Student: The target is the expansin-like EG45 domain of rice Expansin-like A4: GGACGFGAAPMELNVAAVTADLFRHGHACGACYQLRCRDRRLCGEDGVKVVVADMAKQPEQEGEMNRTAGGSLQFRITEDAFAAMAKQGVSAHELTRQRTLEVDFRRIPCEYRES

The starting design is an 80-residue minibinder: NPLSEKTEKQLDKINEQIRKLAKKHGIKLKNEHGPVPLIAYYPKLIKHPEIKKLIEKHNKLIDEHSEWPKKPVKAKILIN

Computed backbone of the complex, before any changes:
Amino acid sequence: GGACGFGAAPMELNVAAVTADLFRHGHACGACYQLRCRDRRLCGEDGVKVVVADMAKQPEQEGEMNRTAGGSLQFRITEDAFAAMAKQGVSAHELTRQRTLEVDFRRIPCEYRES
Amino acid sequence: NPLSEKTEKQLDKINEQIRKLAKKHGIKLKNEHGPVPLIAYYPKLIKHPEIKKLIEKHNKLIDEHSEWPKKPVKAKILIN
Repeated sequence: GGACGFGAAPMELNVAAVTADLFRHGHACGACYQLRCRDRRLCGEDGVKVVVADMAKQPEQEGEMNRTAGGSLQFRITEDAFAAMAKQGVSAHELTRQRTLEVDFRRIPCEYRES
Repeated sequence: NPLSEKTEKQLDKINEQIRKLAKKHGIKLKNEHGPVPLIAYYPKLIKHPEIKKLIEKHNKLIDEHSEWPKKPVKAKILIN
């Protein structure tokens, strides 16, 4: 699976699907990003690190979207990756109840280990 | 925030060098474009010092130009 052709993700990776503007016809495949939810009550400062492995359908805007679609950039991540954004003491269920979180994001180097 | 087009072009050059060396060493990369997703999908790449050096150069360039935005581009996270 996935539009990048990588197959199954290794257990220690958080894979993401991104909308077409970020996917850039596959040029984003393998890019790593750090995502940080802006709600300080729910989310920690370090956010979560993901690797782009798929394209997400634009828009999953099933009527909830959004005042402006302008450059509707979306990351679709697993529930475990979503939970990794939670501040200490905040449950994953409390985040998933939100269904959508606003985030800051930035391009980062992908982590690697020599062994 | 996305990197600038200028920085992306610089990264593309480094990625092409890595792809050439990977091919030379018999490592087939599945994505035709974009960064090489190194440790997770192609752990053998870092065994080759010349490839590791290019990876470090690539990552330094990202670090030099990556920052949290002061006015964030709006993005959303969705589950699955």

How does it sit?

Tutor: All structures and outcomes here are computed, not measured. The binder's C-terminal strand pairs with target strands around Phe75 and Val103. Binder Trp68 lies against target Arg36 and Arg106, the third helix covers target Pro109, and a long loop reaches target Phe6 and Leu13.

Student: What happens on changing binder valine 36 to proline?

Tutor: Predicted binding is slightly stronger, and this mutant becomes the working design. Neither residue holds a steady target contact, and nearby contacts with target Gly5, Phe6 and Leu13 are lost. The contacts don't explain the gain, though proline may stiffen this loop.

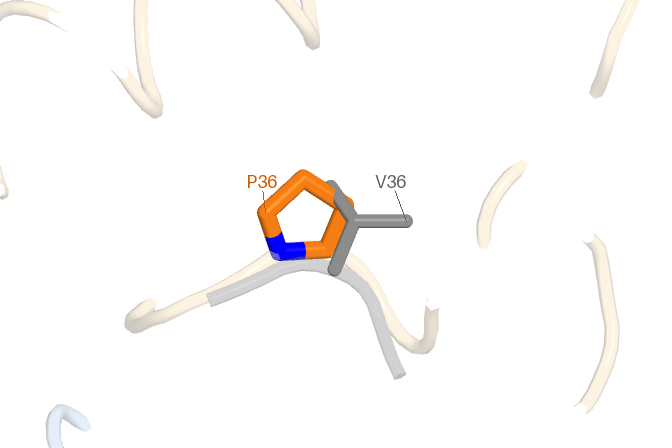
Valine 36 to proline, with the old side chain gray and the new orange; target residues, blue in close-ups, are too distant to appear. Throughout, dashed lines are the polar contacts of just the one model drawn; the discussion ignores those that don't recur across predictions.

Student: What about asparagine 31 to tyrosine, serine 66 to tryptophan and proline 72 to glutamine?

Tutor: This mutant is predicted to bind far worse and is set aside. Binder Ser66 hydrogen-bonded to the backbone of target Arg107, whereas tryptophan rests against Arg106. Binder Gln72 trades target Glu102 for Val103, Tyr31 stays on target Phe6, and the binder's N-terminus leaves target Phe105. Losing the hydrogen bond or proline's rigidity could matter, but these loop edits can't be separated.

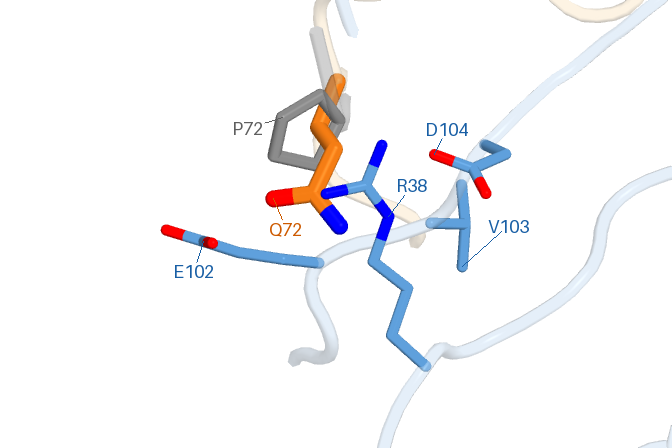
Proline 72 to glutamine, with target Arg38, Glu102, Val103 and Asp104.

Student: And histidine 33 to aspartate, alanine 75 to methionine and lysine 76 to glutamate?

Tutor: Together they are predicted to be neutral and aren't kept. On the binder's strand, Met75 reaches a hydrophobic pocket lined by target Ile77, Phe82 and Met85, while Glu76 forms a salt bridge with target Arg76. However, binder Asp33 only grazes target His27, and binder Glu8 loses its bridge to target Arg107, so gains and losses may cancel.

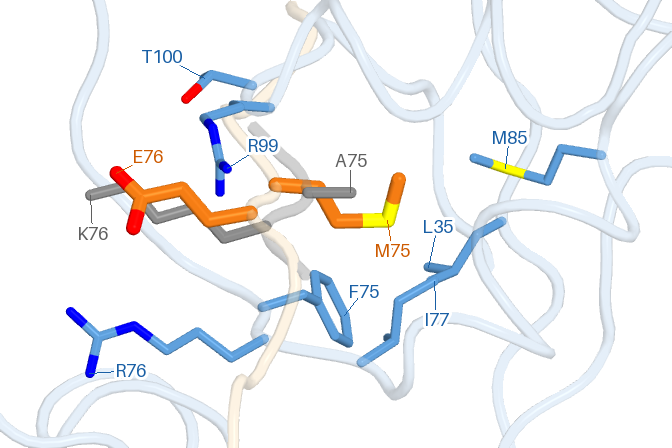
Alanine 75 to methionine and lysine 76 to glutamate, with target Phe75, Arg76, Ile77 and Met85.

Student: How does proline 69 to alanine fare?

Tutor: It is expected to enhance affinity and joins the working design. Proline lay against target Asp104 and Phe105 but had no backbone NH to donate. Alanine keeps the Phe105 contact and adds a backbone hydrogen bond to it, which probably explains the gain by fastening this loop to the target's strand.

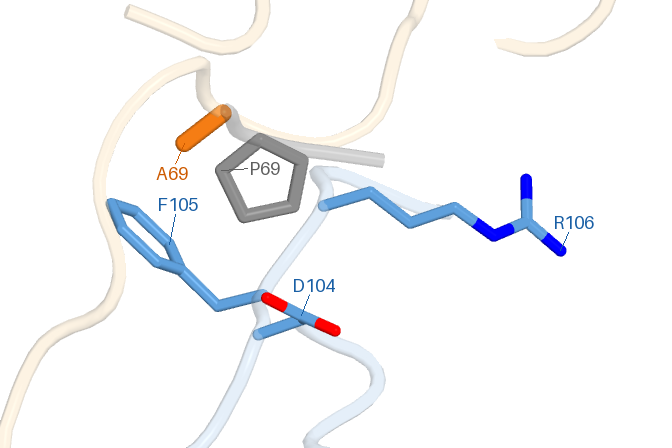
Proline 69 to alanine, with target Asp104, Phe105 and Arg106.

Student: What of histidine 33 to lysine, valine 73 to serine and leucine 78 to isoleucine?

Tutor: Predicted binding is about the same, so none is retained. Binder Lys33 hydrogen-bonds to the backbone of target His25. Binder Ser73 exchanges valine's hydrophobic contacts for polar ones around target Val103 and Asp104, and binder Ile78 reaches target Gln74 and Thr100. The pose also shifts, obscuring each edit's role.

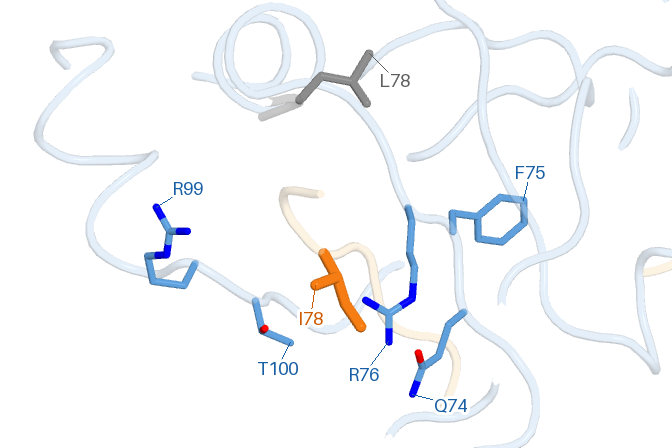
Leucine 78 to isoleucine, with the old binder laid onto the new pose beside target Gln74, Arg76 and Thr100.

Student: And leucine 78 to isoleucine alone?

Tutor: That is predicted to be neutral, and leucine stays. Just past the binder's strand, both isomers touch target Arg76 and Ile77 and bond to the latter's backbone, suggesting that side-chain branching matters little here.

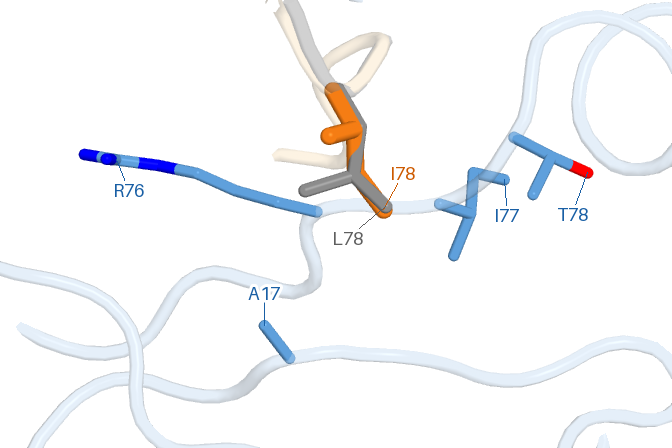
Leucine 78 to isoleucine, with target Ala17, Arg76, Ile77 and Thr78.

Student: What about proline 35 to glycine, lysine 76 to glutamate and isoleucine 79 to aspartate?

Tutor: The predicted effect is positive, and all three enter the working design. Binder Lys76 held a positive charge beside target Arg76, where glutamate now makes a salt bridge. Binder Ile79 had no lasting contact, but aspartate pairs with target Arg99. Binder Gly35 gives up target Gly30 and Ala31, which binder Pro36 takes over. Matching the arginines' charge plausibly helps, but no edit earns sole credit, and Glu76 also appeared in a neutral combination.

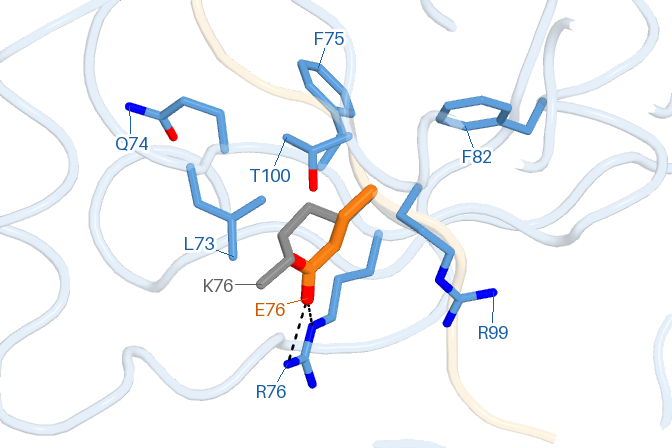
Lysine 76 to glutamate, with target Leu73, Arg76, Arg99 and Thr100.

Student: Suppose we change proline 36 to valine, aspartate 63 to glutamate and alanine 75 to leucine?

Tutor: Expected affinity hardly changes, so the working design stands. Binder Leu75 enters the pocket at target Phe82 and Met85, Val36 adds a backbone bond to target Cys29, and binder Glu63 stays on target Pro109. The first helix loses its salt bridges to target Arg24, possibly offsetting the gains.

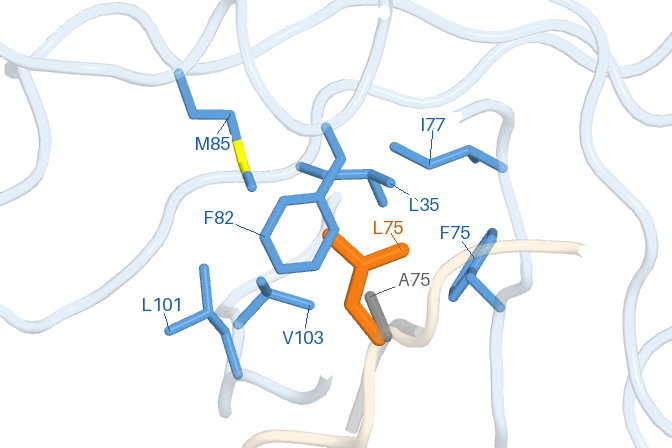
Alanine 75 to leucine, with target Leu35, Phe75, Ile77, Phe82 and Met85.

Student: What does histidine 33 to serine do?

Tutor: The predicted effect is neutral, and it isn't adopted. Both residues touch target Gly26, and a hydrogen bond to that glycine's backbone replaces one to target His27. This loop position seems not to need a ring.

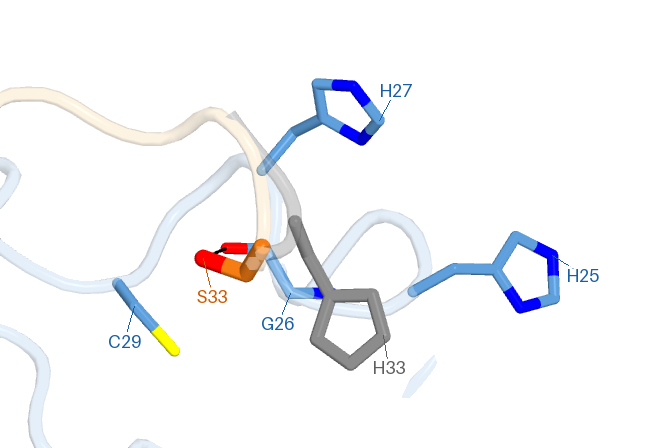
Histidine 33 to serine, with target His25, Gly26, His27 and Cys29.

Student: And glutamate 67 to glutamine?

Tutor: This mutant is predicted to bind about equally well, so glutamate remains. Either loop residue merely brushes target Phe105 and Arg106, so removing the charge probably disturbs little.

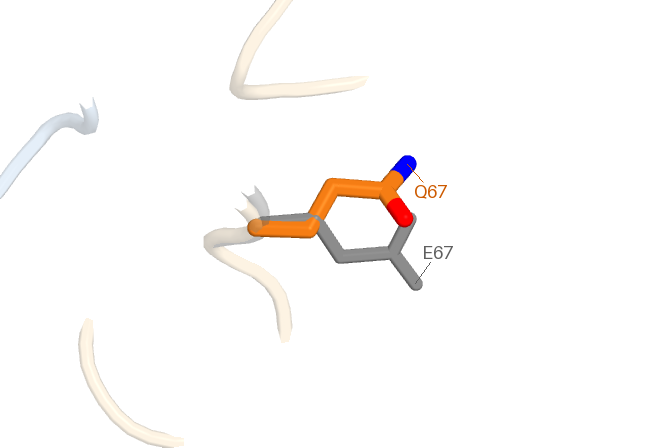
Glutamate 67 to glutamine, with no target residue near enough to draw.

Student: How about leucine 11 to glutamine, alanine 69 to isoleucine and leucine 78 to methionine?

Tutor: Predicted binding is essentially unchanged, and the edits are dropped. Gln11, in the binder's first helix, hydrogen-bonds to target Arg107, which leucine only skimmed, but binder Glu8 loses its bridge there. Binder Met78 extends to target Val15 and Ala16. Binder Ile69 preserves the backbone bond to target Phe105, consistent with the NH mattering more than the side chain.

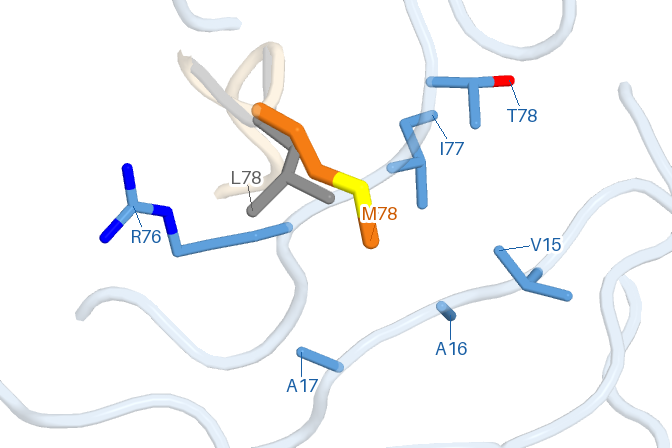
Leucine 78 to methionine, with target Val15, Ala16, Arg76 and Thr78.

Student: What comes of asparagine 59 to aspartate?

Tutor: It is predicted to be neutral and isn't carried forward. From the third helix, both similarly shaped residues lean on target Pro109, and the added charge finds no partner.

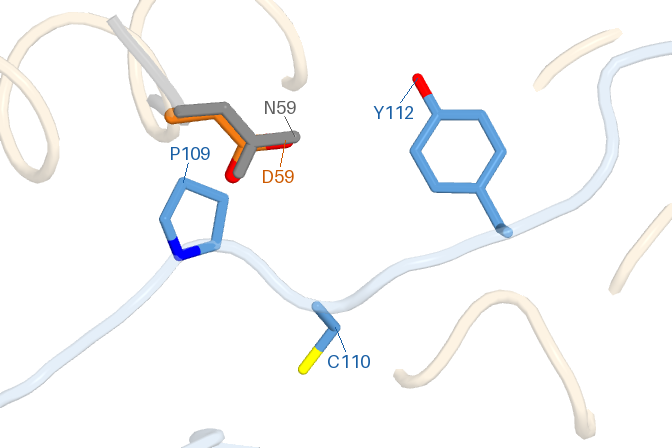
Asparagine 59 to aspartate, with target Pro109, Cys110 and Tyr112.

Student: And valine 73 to asparagine?

Tutor: Predicted binding is slightly weaker, so valine stays. This strand position keeps its backbone bond to target Val103 and its contact with Phe105, but loses target Gly70, Gln74 and Phe75. Asparagine may fit this aromatic patch less well. Polarity alone is a doubtful explanation, since serine was tolerated alongside other edits.

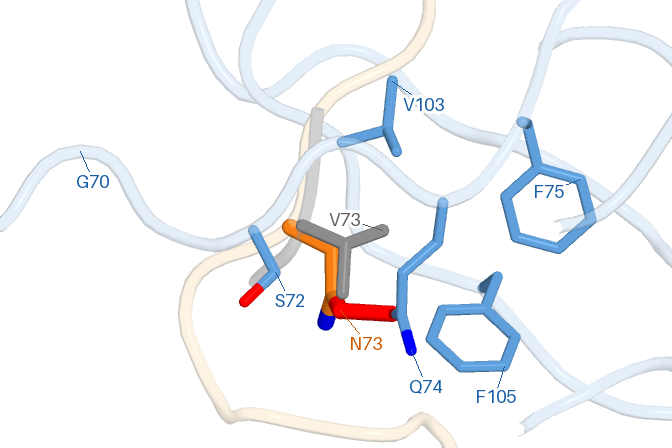
Valine 73 to asparagine, with target Gly70, Gln74, Phe75, Val103 and Phe105.

Student: What about glutamate 76 to tryptophan?

Tutor: Affinity is expected to stay about level, and glutamate is retained. Tryptophan gives up the salt bridge to target Arg76 but keeps the strand's backbone bonds and spreads onto target Ala56 and Met65. The broader contact may compensate for the lost charge pair.

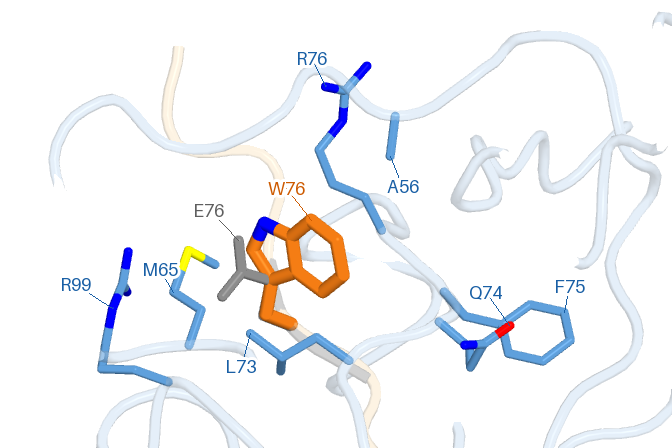
Glutamate 76 to tryptophan, with target Ala56, Met65, Leu73 and Arg76.

Student: How do glutamate 67 to arginine, valine 73 to serine and leucine 78 to isoleucine fare together?

Tutor: Their predicted effect is neutral, leaving the working design as it is. Binder Arg67 remains at the fringe, and Ile78 keeps the backbone bond to target Ile77. Binder Ser73 stays against target Phe75 and Phe105 while hydrogen-bonding to the backbone of target Leu73 and Gln74, so it may preserve a fit that asparagine loses.

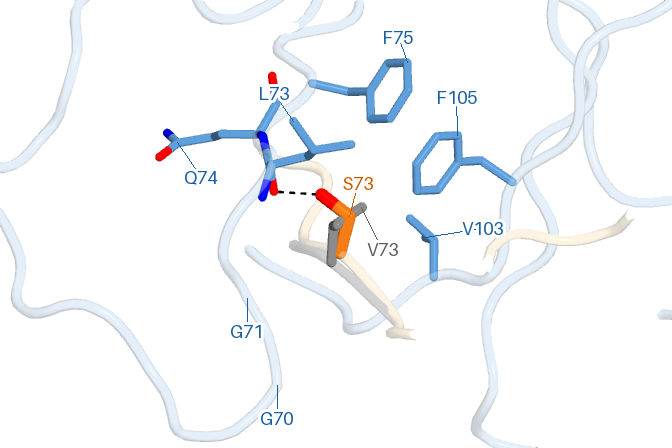
Valine 73 to serine, with target Leu73, Gln74, Phe75 and Phe105.

Student: And isoleucine 39 to proline?

Tutor: The mutant is predicted to bind much as before and isn't kept. This loop residue moves from target Tyr112 to Leu13 and Cys110, apparently trading one hydrophobic contact for a comparable one.

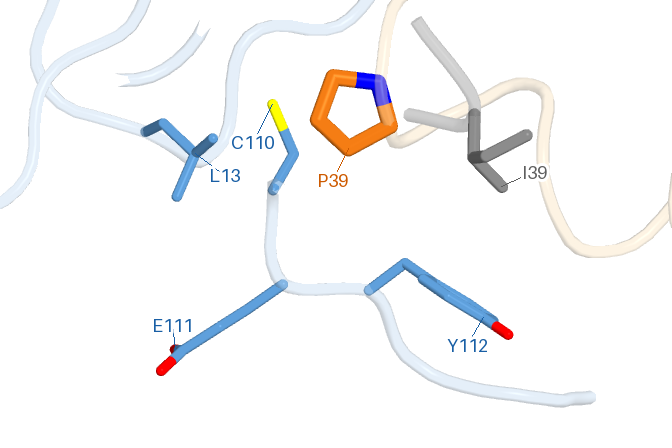
Isoleucine 39 to proline, with target Leu13, Cys110 and Tyr112.

Student: What does alanine 75 to tyrosine do?

Tutor: It is expected to reduce affinity, so alanine stays. Tyrosine keeps the backbone bond to target Leu101 and reaches target Ile77, Phe82 and Met85, while the third helix loses contacts with target Tyr112 and Glu114. Methionine and leucine were tolerated in combinations, so the pocket may object to a rigid ring with a polar tip.

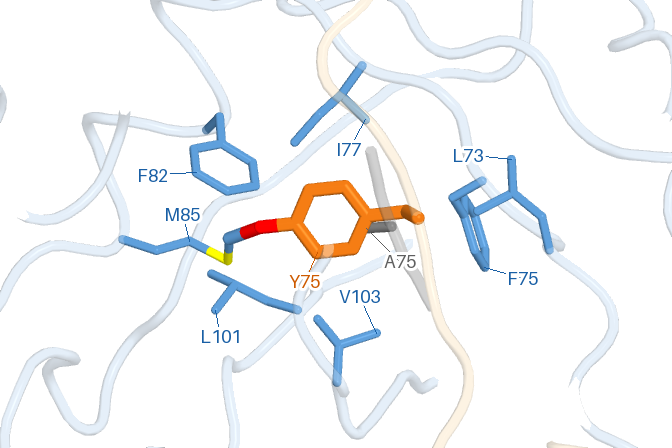
Alanine 75 to tyrosine, with target Phe75, Ile77, Phe82, Met85 and Leu101.

Student: And alanine 75 to glutamate?

Tutor: That is predicted to be deleterious and is discarded. Glutamate sits among target Ile77, Phe82, Met85 and Val103, and the backbone bond to target Leu101 disappears. Burying an unpaired charge and loosening the strand pairing are the likely costs.

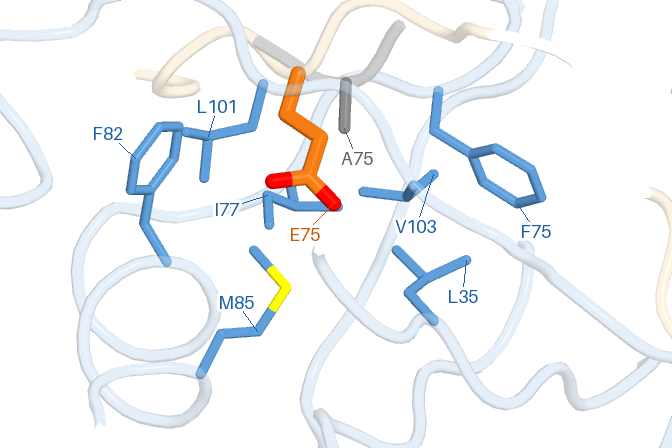
Alanine 75 to glutamate, with target Ile77, Phe82, Met85, Leu101 and Val103.

Student: Which design comes out best overall?

Tutor: The working design carrying Gly35, Pro36, Ala69, Glu76 and Asp79, which is predicted to bind far better than the start: NPLSEKTEKQLDKINEQIRKLAKKHGIKLKNEHGGPPLIAYYPKLIKHPEIKKLIEKHNKLIDEHSEWAKKPVKAEILDN

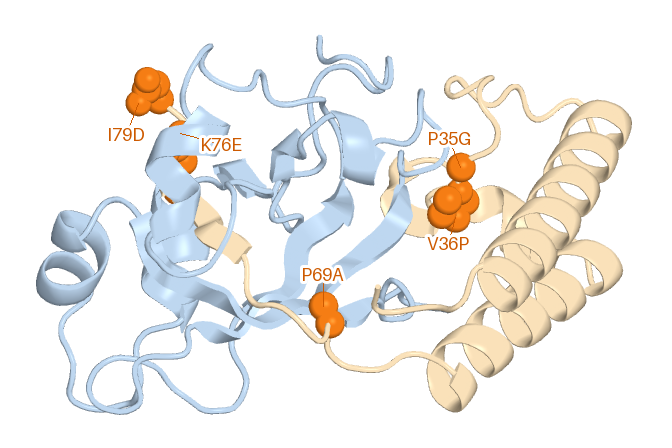
The final complex, target pale blue and binder pale orange, with side chains that differ from the start as orange spheres.

Student: So what does this target want from a binder?

Tutor: The predictions favor backbone pairing along binder residues 73 to 78, plus a residue at 69 that can donate a backbone hydrogen bond to target Phe105. In the confidently modelled final interface, binder Trp68 lies against target Arg36 and Arg106, binder Ile77 against target Phe82, binder Ile62 against target Pro109, and binder Tyr41 against target Phe6.

They also favor acidic residues at binder 76 and 79, facing target Arg76 and Arg99, as a set with Gly35, although tryptophan serves equally at 76. Elsewhere on the binder, proline has a slight edge at 36, valine suits 73, and alanine suffices at 75, while 33, 59, 67 and 78 tolerate the substitutions tried.

They disfavor proline at 69, tyrosine or glutamate at 75 and, mildly, asparagine at 73. The combination of Tyr31, Trp66 and Gln72 carries the largest predicted penalty.